# Shaping a minibinder for Ribonuclease 3

How can a small helical protein hold a surface where greasy side chains lie among polar groups and charges of both signs? This site on Ribonuclease 3 from Sinorhizobium fredii poses that problem: covering hydrocarbon is favorable, but polar groups stripped of water need new partners.

Target sequence: MMKGRSLSAEDRARLETAIGYQFAEKERLDRALTHSSARNARASNYQRLEFLGDRVLGLCVAELLFQTFLDANEGELSVRLNQLVSAESCARVADELSLHEYIRTGSDVKKITGKHMMNVRADVVESLIAAIYLDGGLEAARRFVLRHWTDRAASADGARRDAKTELQEWAHAKFGAAPRYRTDDRSGPDHDPRFTVTVEVDGIAPETGTDRSKRGAEQIAAMRLLEREGVWQKRSAGN

Starting binder, 68 residues: SQKEREALMKKEMEELKDRLIAAGARGAEFLGIMAAKKYELRVKYNLPNGRAEDILVEMRAKYLKAMQ

The two are predicted to dock like this:
């Protein structure tokens, strides 16, 4: 099928139903789906949309967290916010909306998959939020954010997000060292594996994490190290 | 119809909301239990994800208003 074309009426209706918002100016949706890498796009205009959308997302998720985690201190709220607005989280929302079917990059849509394209999917979600905000105002954008982030905010595993990044920054600042990760073990059946990973920082005892993926195990190991060293407070139990 | 299934799901979600409020569930405990029920009822009533999420968001809004 053609790539990078304007949405058909059927595709637009399907996507607007999925996002829960109908655009008054139809071109706003088409523009939001065009990533800055597309040859026929004006890159600075889309980067400005991403910038605006990032701020709207941050505000709406911060409100959600503030009203939900009544006993959390500012540090705990900040950790949850960073995870929920991360490129990984935004890319998951893009995947739930099947945005890869609609995103224009000036090339084949199937190239919007994989890790190096995670940022593209995340950027388009931010642009979409900005487009909803400009078309329908803050309340419309808030409804979209709440629709797609409320369940995520309820997740018990919110503290595992971005722990590797924070550990890297903390370890560099405190010890001048970078964390090192190694996979110690893989267990469980082939269809449901478990990985155990050890994180090491010169100058302190190592810590471990276990998860169904190596990346998840690394995040848990980093989280446990940050909690052990008092950099993070232990999070309250989720539901 | 889908409208009828949404109404049924919403009714069950409202009943749970009222029970949780009466039981003193707040904040993350309230939201976590409601989110789990949302998933259960979405499957039960075969509703689109977005419609089920809208119902969860509505229940949270009513909870926040009731807590004022």
């Amino acid at each position: 099928m053609m790539k990078g074309r304007s949405l058909s009426a059927e595709d637009r209706a399907r996507l607007e139903t999925a996002i829960g918002y109908q655009f008054a100016e139809k071109e706003r949706l088409d523009r939001a789906l065009t990533h800055s890498s597309a040859r026929n796009a004006r890159a600075s205009n889309y980067q400005r949309l991403e910038f605006l959308g990032d701020r709207v997302l941050g505000l709406c998720v911060a409100e959600l967290l503030f009203q939900t985690f009544l006993d959390a201190n500012e540090g705990e709220l900040s950790v949850r916010l960073n995870q929920l607005v991360s490129a990984e989280s935004c890319a998951r929302v893009a995947d739930e909306l099947s945005l890869h079917e609609y995103i224009r990059t000036g090339s084949d849509v199937k190239k919007i998959t994989g890790k190096h394209m995670m940022n593209v999917r995340a950027d388009v979600v931010e642009s979409l939020i900005a487009a909803i905000y400009l078309d329908g105002g803050l309340e419309a954008a808030r409804r979209f954010v709440l629709r797609h982030w409320t369940d995520r905010a309820a997740s018990a595993d919110g503290a595992r997000r971005d722990a590797k990044t924070e550990l890297q920054e903390w370890a560099h600042a405190k010890f001048g060292a970078a964390p090192r990760y190694r996979t110690d073990d893989r267990s469980g059946p082939d269809h449901d594996p478990r990985f155990t990973v050890t994180v090491e920082v010169d100058g302190i005892a190592p810590e471990t994490g276990t998860d169904r993926s190596k990346r998840g195990a690394e995040q848990i190991a980093a989280m446990r190290l940050l909690e052990r060293e008092g950099v993070w407070q232990k999070r309250s139990a989720g539901n | 119809s889908q409208k009828e299934r949404e109404a049924l799901m919403k009714k069950e979600m409202e009943e749970l909301k009222d029970r949780l409020i009466a039981a003193g569930a707040r904040g993350a405990e309230f939201l976590g239990i409601m989110a789990a029920k949302k998933y259960e009822l979405r499957v039960k009533y075969n509703l689109p994800n977005g419609r089920a999420e809208d119902i969860l968001v509505e229940m949270r809004a009513k909870y926040l208003k009731a807590m004022q």

All structures and outcomes here are computed predictions rather than measurements, and real binding may differ. Each step applies swaps to the incumbent, the best design so far.

## 1. G32T/G50D/R60Y

Problem: What does G32T/G50D/R60Y do to the starting binder?

Solution: It ranks about the same, so the start stays. On binder helix 3, Asp50 replaces glycine's backbone hydrogen bond to target Arg147 with a salt bridge. Tyr60 still lies against target Leu64 but hydrogen-bonds to Thr68 instead of Gln67. Thr32, on helix 2, meets target Arg235 as the pose shifts. These exchanges may cancel out.

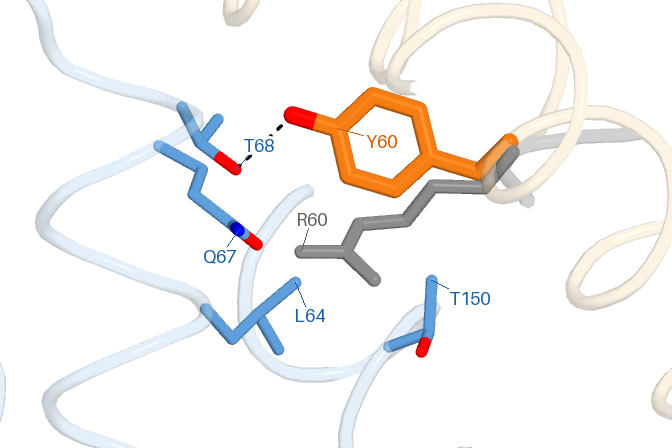
R60Y near target Leu64, Gln67 and Thr68, with the old side chain gray, the new one orange and target residues blue. In every panel, a dashed line is a polar contact in that particular model; only those that persist from model to model count as bonds in the text.

## 2. G32N/L56K/R60F

Problem: How does G32N/L56K/R60F compare?

Solution: It ranks far worse, with no reliable placement on the target. In the incumbent, Leu56 rests against target Thr150 and Asp151, and binder Arg60 bonds to target Gln67. Lysine may be costly to bury and phenylalanine cannot make that bond, but neither swap is tested alone.

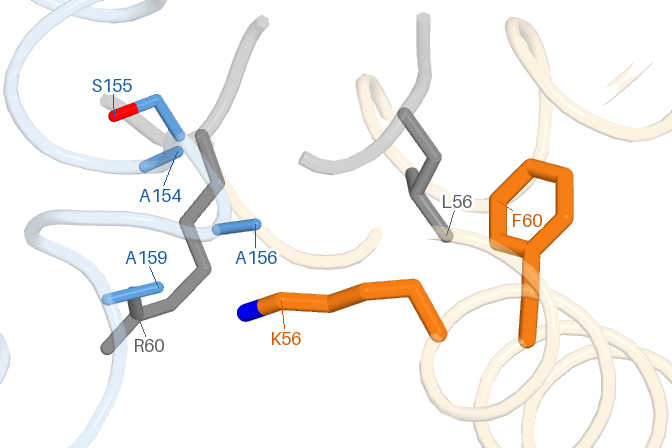
L56K/R60F with target Ala154, Ser155, Ala156 and Ala159.

## 3. G27P/Y39R/N49L

Problem: What should we expect from G27P/Y39R/N49L?

Solution: It is predicted to boost binding greatly, and all three swaps carry forward. On helix 2, Pro27 settles against target Thr68 and Leu70, which glycine only grazed. Arg39 forms a salt bridge with target Asp151 and a hydrogen bond to Ser155, while Leu49 on helix 3 meets target Glu96; neither predecessor had a steady partner. The pose shifts, and binder Arg26 pairs with target Asp71. Added packing and matched charges probably share the credit.

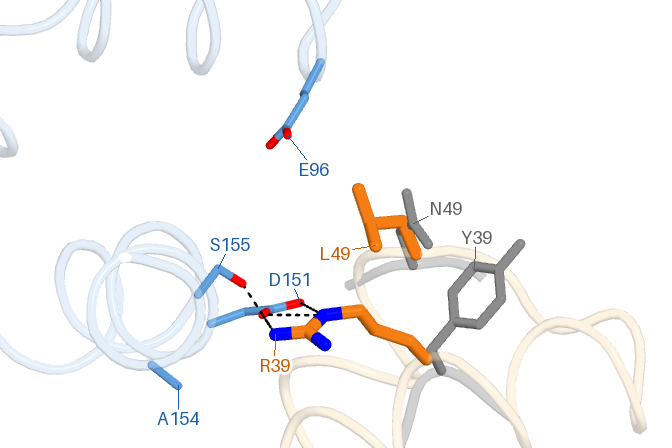
Y39R/N49L with target Glu96, Asp151, Ala154 and Ser155.

## 4. K38H/R39N/G50D

Problem: Where does K38H/R39N/G50D land?

Solution: The predicted effect is strongly negative, and no dependable complex emerges. The incumbent's Lys38 and Arg39 both form salt bridges with target Asp151. Shorter, largely neutral replacements would plausibly lose both, although G50D may also contribute.

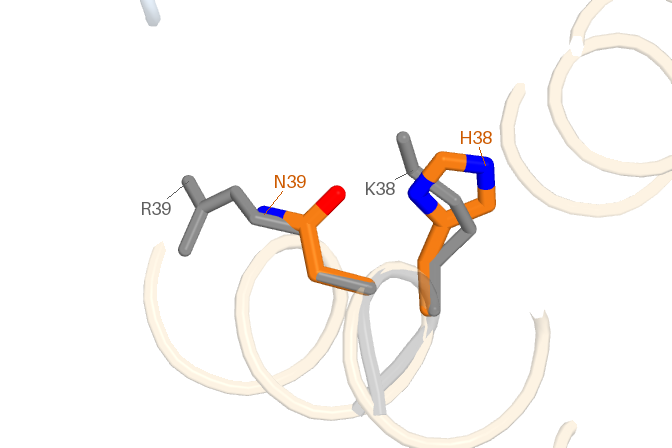
K38H/R39N, with the old binder overlaid on the new pose.

## 5. A28T/R39H/R60V

Problem: Does A28T/R39H/R60V help or hurt?

Solution: It is predicted to impair binding severely, leaving the pose uncertain. Ala28, on helix 2 of the incumbent, touches target Phe69 and makes a backbone-to-backbone hydrogen bond with Thr68. Branched threonine might disturb that fit, while the other swaps remove long side chains that reach target Asp151 and Gln67.

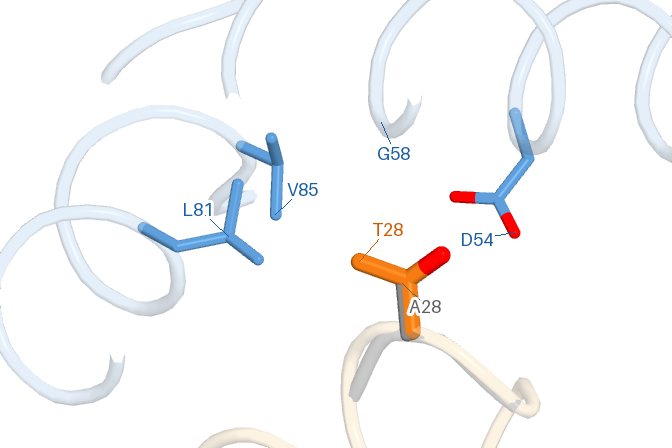
A28T with target Asp54, Gly58, Leu81 and Val85.

## 6. R26F/L49Y/G50D

Problem: What follows from R26F/L49Y/G50D?

Solution: The design ranks far worse and cannot be placed with confidence. Phenylalanine in the binder's loop cannot reproduce the salt bridge from Arg26 to target Asp71. Larger residues at binder positions 49 and 50 might also fit poorly beside target Glu96 and Arg147.

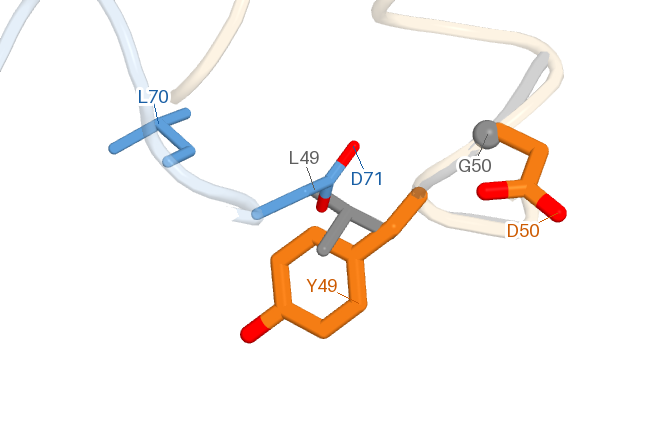
L49Y/G50D with target Leu70 and Asp71.

## 7. E53Y

Problem: What does the single swap E53Y do?

Solution: The predicted effect is positive, making this the incumbent. Glu53, on helix 3, touched target Arg147 but held a negative charge near Asp151. Tyr53 spreads over target Glu96, Arg147, His148 and Asp151, with hydrogen bonds to Glu96 and Arg152, though binder Gly50 loses its backbone bond. The gain could reflect new contacts, relief of repulsion, or both.

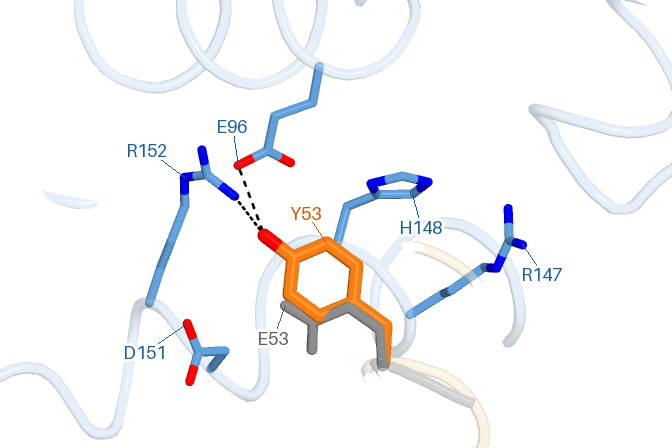
E53Y with target Glu96, Arg147, His148, Asp151 and Arg152.

## 8. R26K/P27L/R39Y

Problem: How does R26K/P27L/R39Y fare?

Solution: It is predicted to diminish binding sharply, and its placement is unreliable. Tyrosine cannot keep the salt bridge from binder Arg39 to target Asp151, and leucine lacks the rigid proline ring that sits on target Thr68 and Leu70. Either could matter, as could lysine's shorter reach toward target Asp71.

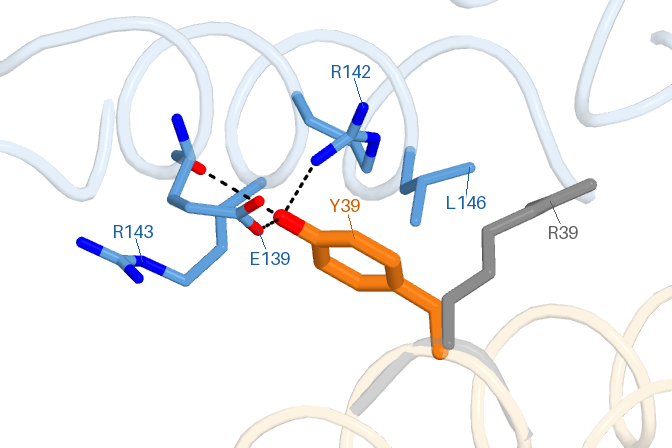
R39Y with target Glu139, Arg142, Arg143 and Leu146.

## 9. A36K/R39K/R60Y

Problem: What happens with A36K/R39K/R60Y?

Solution: The predicted effect is roughly neutral, and the incumbent stays. On helix 2, Lys36 finds no steady partner, and Lys39 gives up arginine's bonds to target Asp151. Binder Tyr60 again trades target Gln67 for Thr68. The salt bridge from position 39 seems dispensable here, perhaps because the positive charge remains or tyrosine compensates.

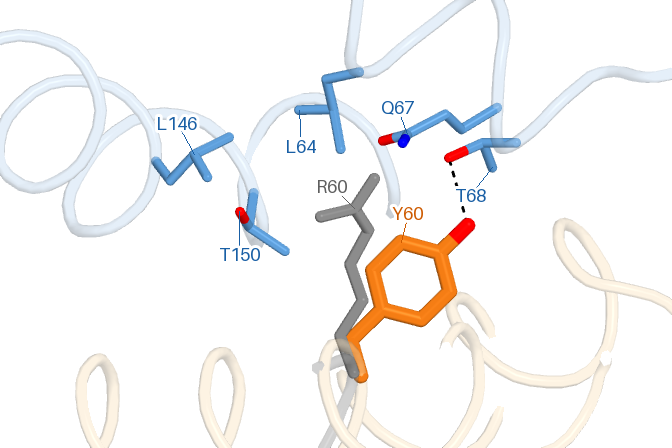
R60Y with target Leu64, Gln67, Thr68, Leu146 and Thr150.

## 10. E29N/A35K/G50H

Problem: What would you predict for E29N/A35K/G50H?

Solution: It ranks far worse, yielding no trustworthy pose. The old contacts explain little: binder Glu29 has no steady partner, Ala35 only brushes target Asp151 and Ala154, and binder Gly50 skims target Arg147. Possibly the two small residues sit where lysine or histidine fits badly.

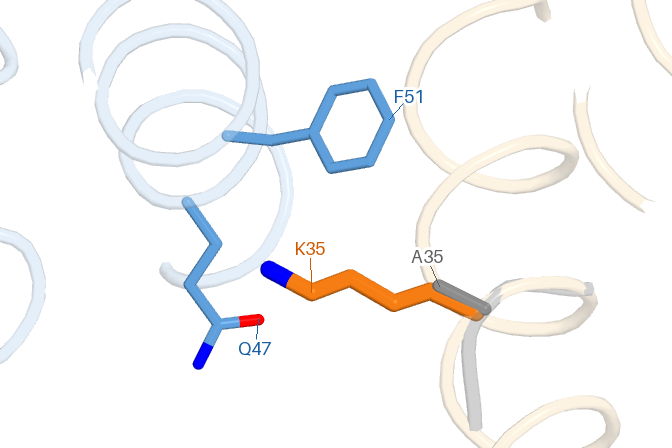
A35K with target Gln47 and Phe51.

## 11. L16R/Y53Q/L64Y

Problem: Where does L16R/Y53Q/L64Y rank?

Solution: It ranks worse and is set aside. Binder Gln53 keeps only target Arg147 from tyrosine's network, while Tyr64, on helix 3, gains a bond to the backbone of target Gln67. Arg16, at a previously unengaged position on helix 1, forms salt bridges with target Glu166 and Glu169 but approaches the like-charged Arg161. New contacts evidently need not improve a design.

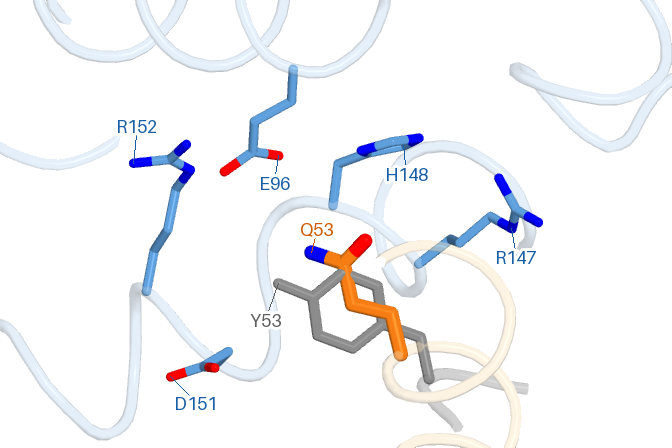
Y53Q with target Glu96, Arg147, His148, Asp151 and Arg152.

## 12. Y53Q

Problem: And what does Y53Q do alone?

Solution: Predicted binding is essentially unchanged, so Tyr53 stays. Glutamine again retains only the contact with target Arg147, while binder Lys38 gains a bond to the backbone of target Asn239. This suggests that step 7 owes more to removing a negative charge than to adding a ring, and that the loss in step 11 involves its other swaps.

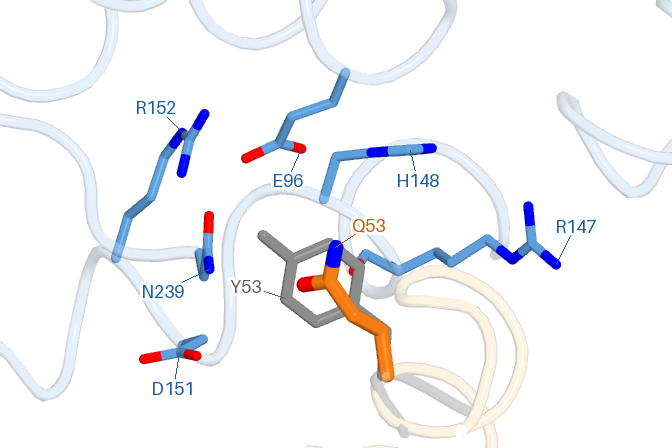
Y53Q with target Glu96, Arg147, Asp151 and Asn239.

## 13. R19K/G32P/Y53N

Problem: What comes of R19K/G32P/Y53N?

Solution: It is predicted to improve binding, and all three swaps are kept. Asn53 gives up tyrosine's wider network but lies against target Arg147 and hydrogen-bonds to its backbone; binder Gly50 regains its own bond to that residue. Lys19, on helix 1, stays unengaged, and Pro32, like glycine, only grazes target Ala154. A short neutral amide may suit this spot, though proline could also help by restricting the backbone.

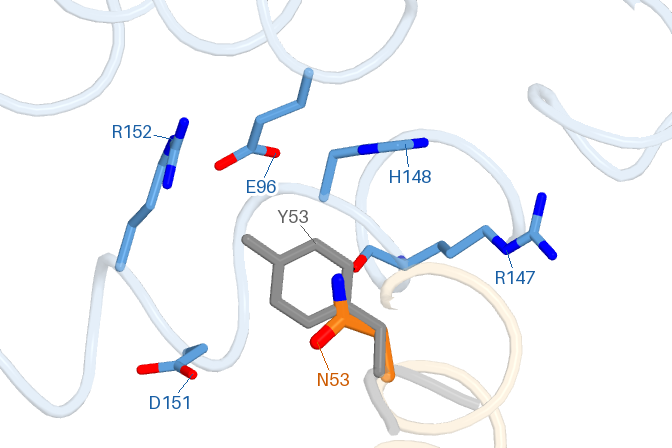
Y53N with target Glu96, Arg147, His148, Asp151 and Arg152.

## 14. A28N/G50E/L64S

Problem: How does A28N/G50E/L64S measure up?

Solution: It ranks about level with the incumbent, which remains. Binder Asn28 preserves the contact with target Phe69 and the backbone bond to Thr68, which uses no side-chain atoms. Binder Glu50 leans on target Arg147 in place of glycine's hydrogen bond, and binder Ser64 loses only a faint touch on target Gln67.

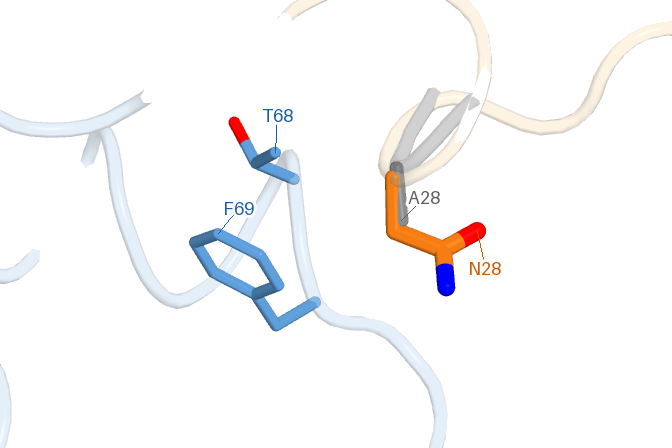
A28N with target Thr68 and Phe69.

## 15. L31I/N53Y/D54W

Problem: What is the effect of L31I/N53Y/D54W?

Solution: The predicted effect is strongly negative, with no credible pose. In the incumbent, Leu31 on helix 2 spans target Thr68, Thr150 and Ala154, and Asp54 on helix 3 forms a salt bridge with target Arg147. Since Tyr53 is tolerated earlier, suspicion falls on isoleucine's different branching or tryptophan's uncharged bulk, though neither is isolated.

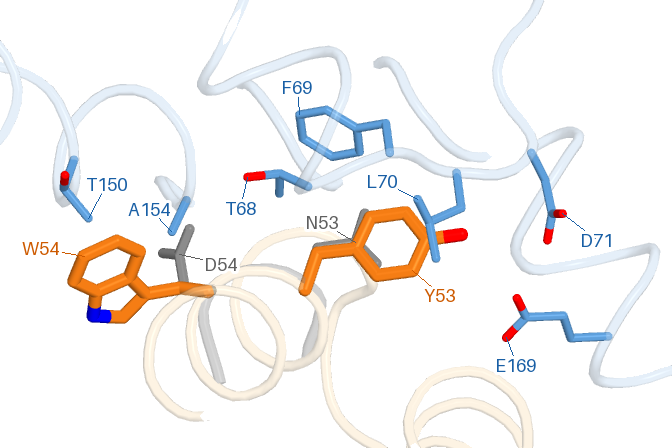
N53Y/D54W with target Thr68, Phe69, Leu70 and Asp71.

## What this target wants

The best design comes from step 13. It carries R19K/G27P/G32P/Y39R/N49L/E53N and ranks far better than the start, with a confidently predicted interface.

Final sequence: SQKEREALMKKEMEELKDKLIAAGARPAEFLPIMAAKKRELRVKYNLPLGRANDILVEMRAKYLKAMQ

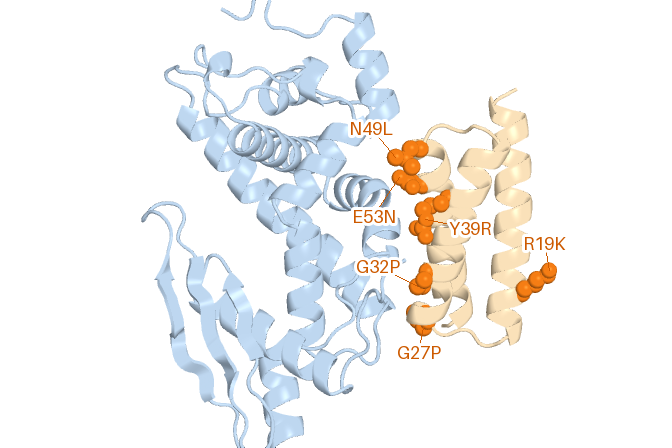
The final complex, with the target pale blue, the binder pale orange and side chains that differ from the start as orange spheres.

The predictions favor positive side chains facing the target's aspartates: binder Arg26 at target Asp71, and binder Lys38 and Arg39 at target Asp151. Around target Arg147, they favor the binder's acidic Asp54 and a neutral residue at position 53, asparagine in the best design. Binder Gly50 adds a backbone bond there, although acidic replacements are tolerated in some combinations.

The modelled packing comes from binder Pro27, Ala28 and Leu31 around target Thr68, supported by the binder's small Ala35 and nonpolar Leu49, Leu56 and Val57. Binder position 60 accepts arginine or tyrosine, both able to pack and hydrogen-bond.

The predictions disfavor a negative charge at binder position 53, loss of charge at 26, 38, 39 or 54, and lysine at 35 or 56. Only the first warning rests on a single swap; the rest are inferred from combinations.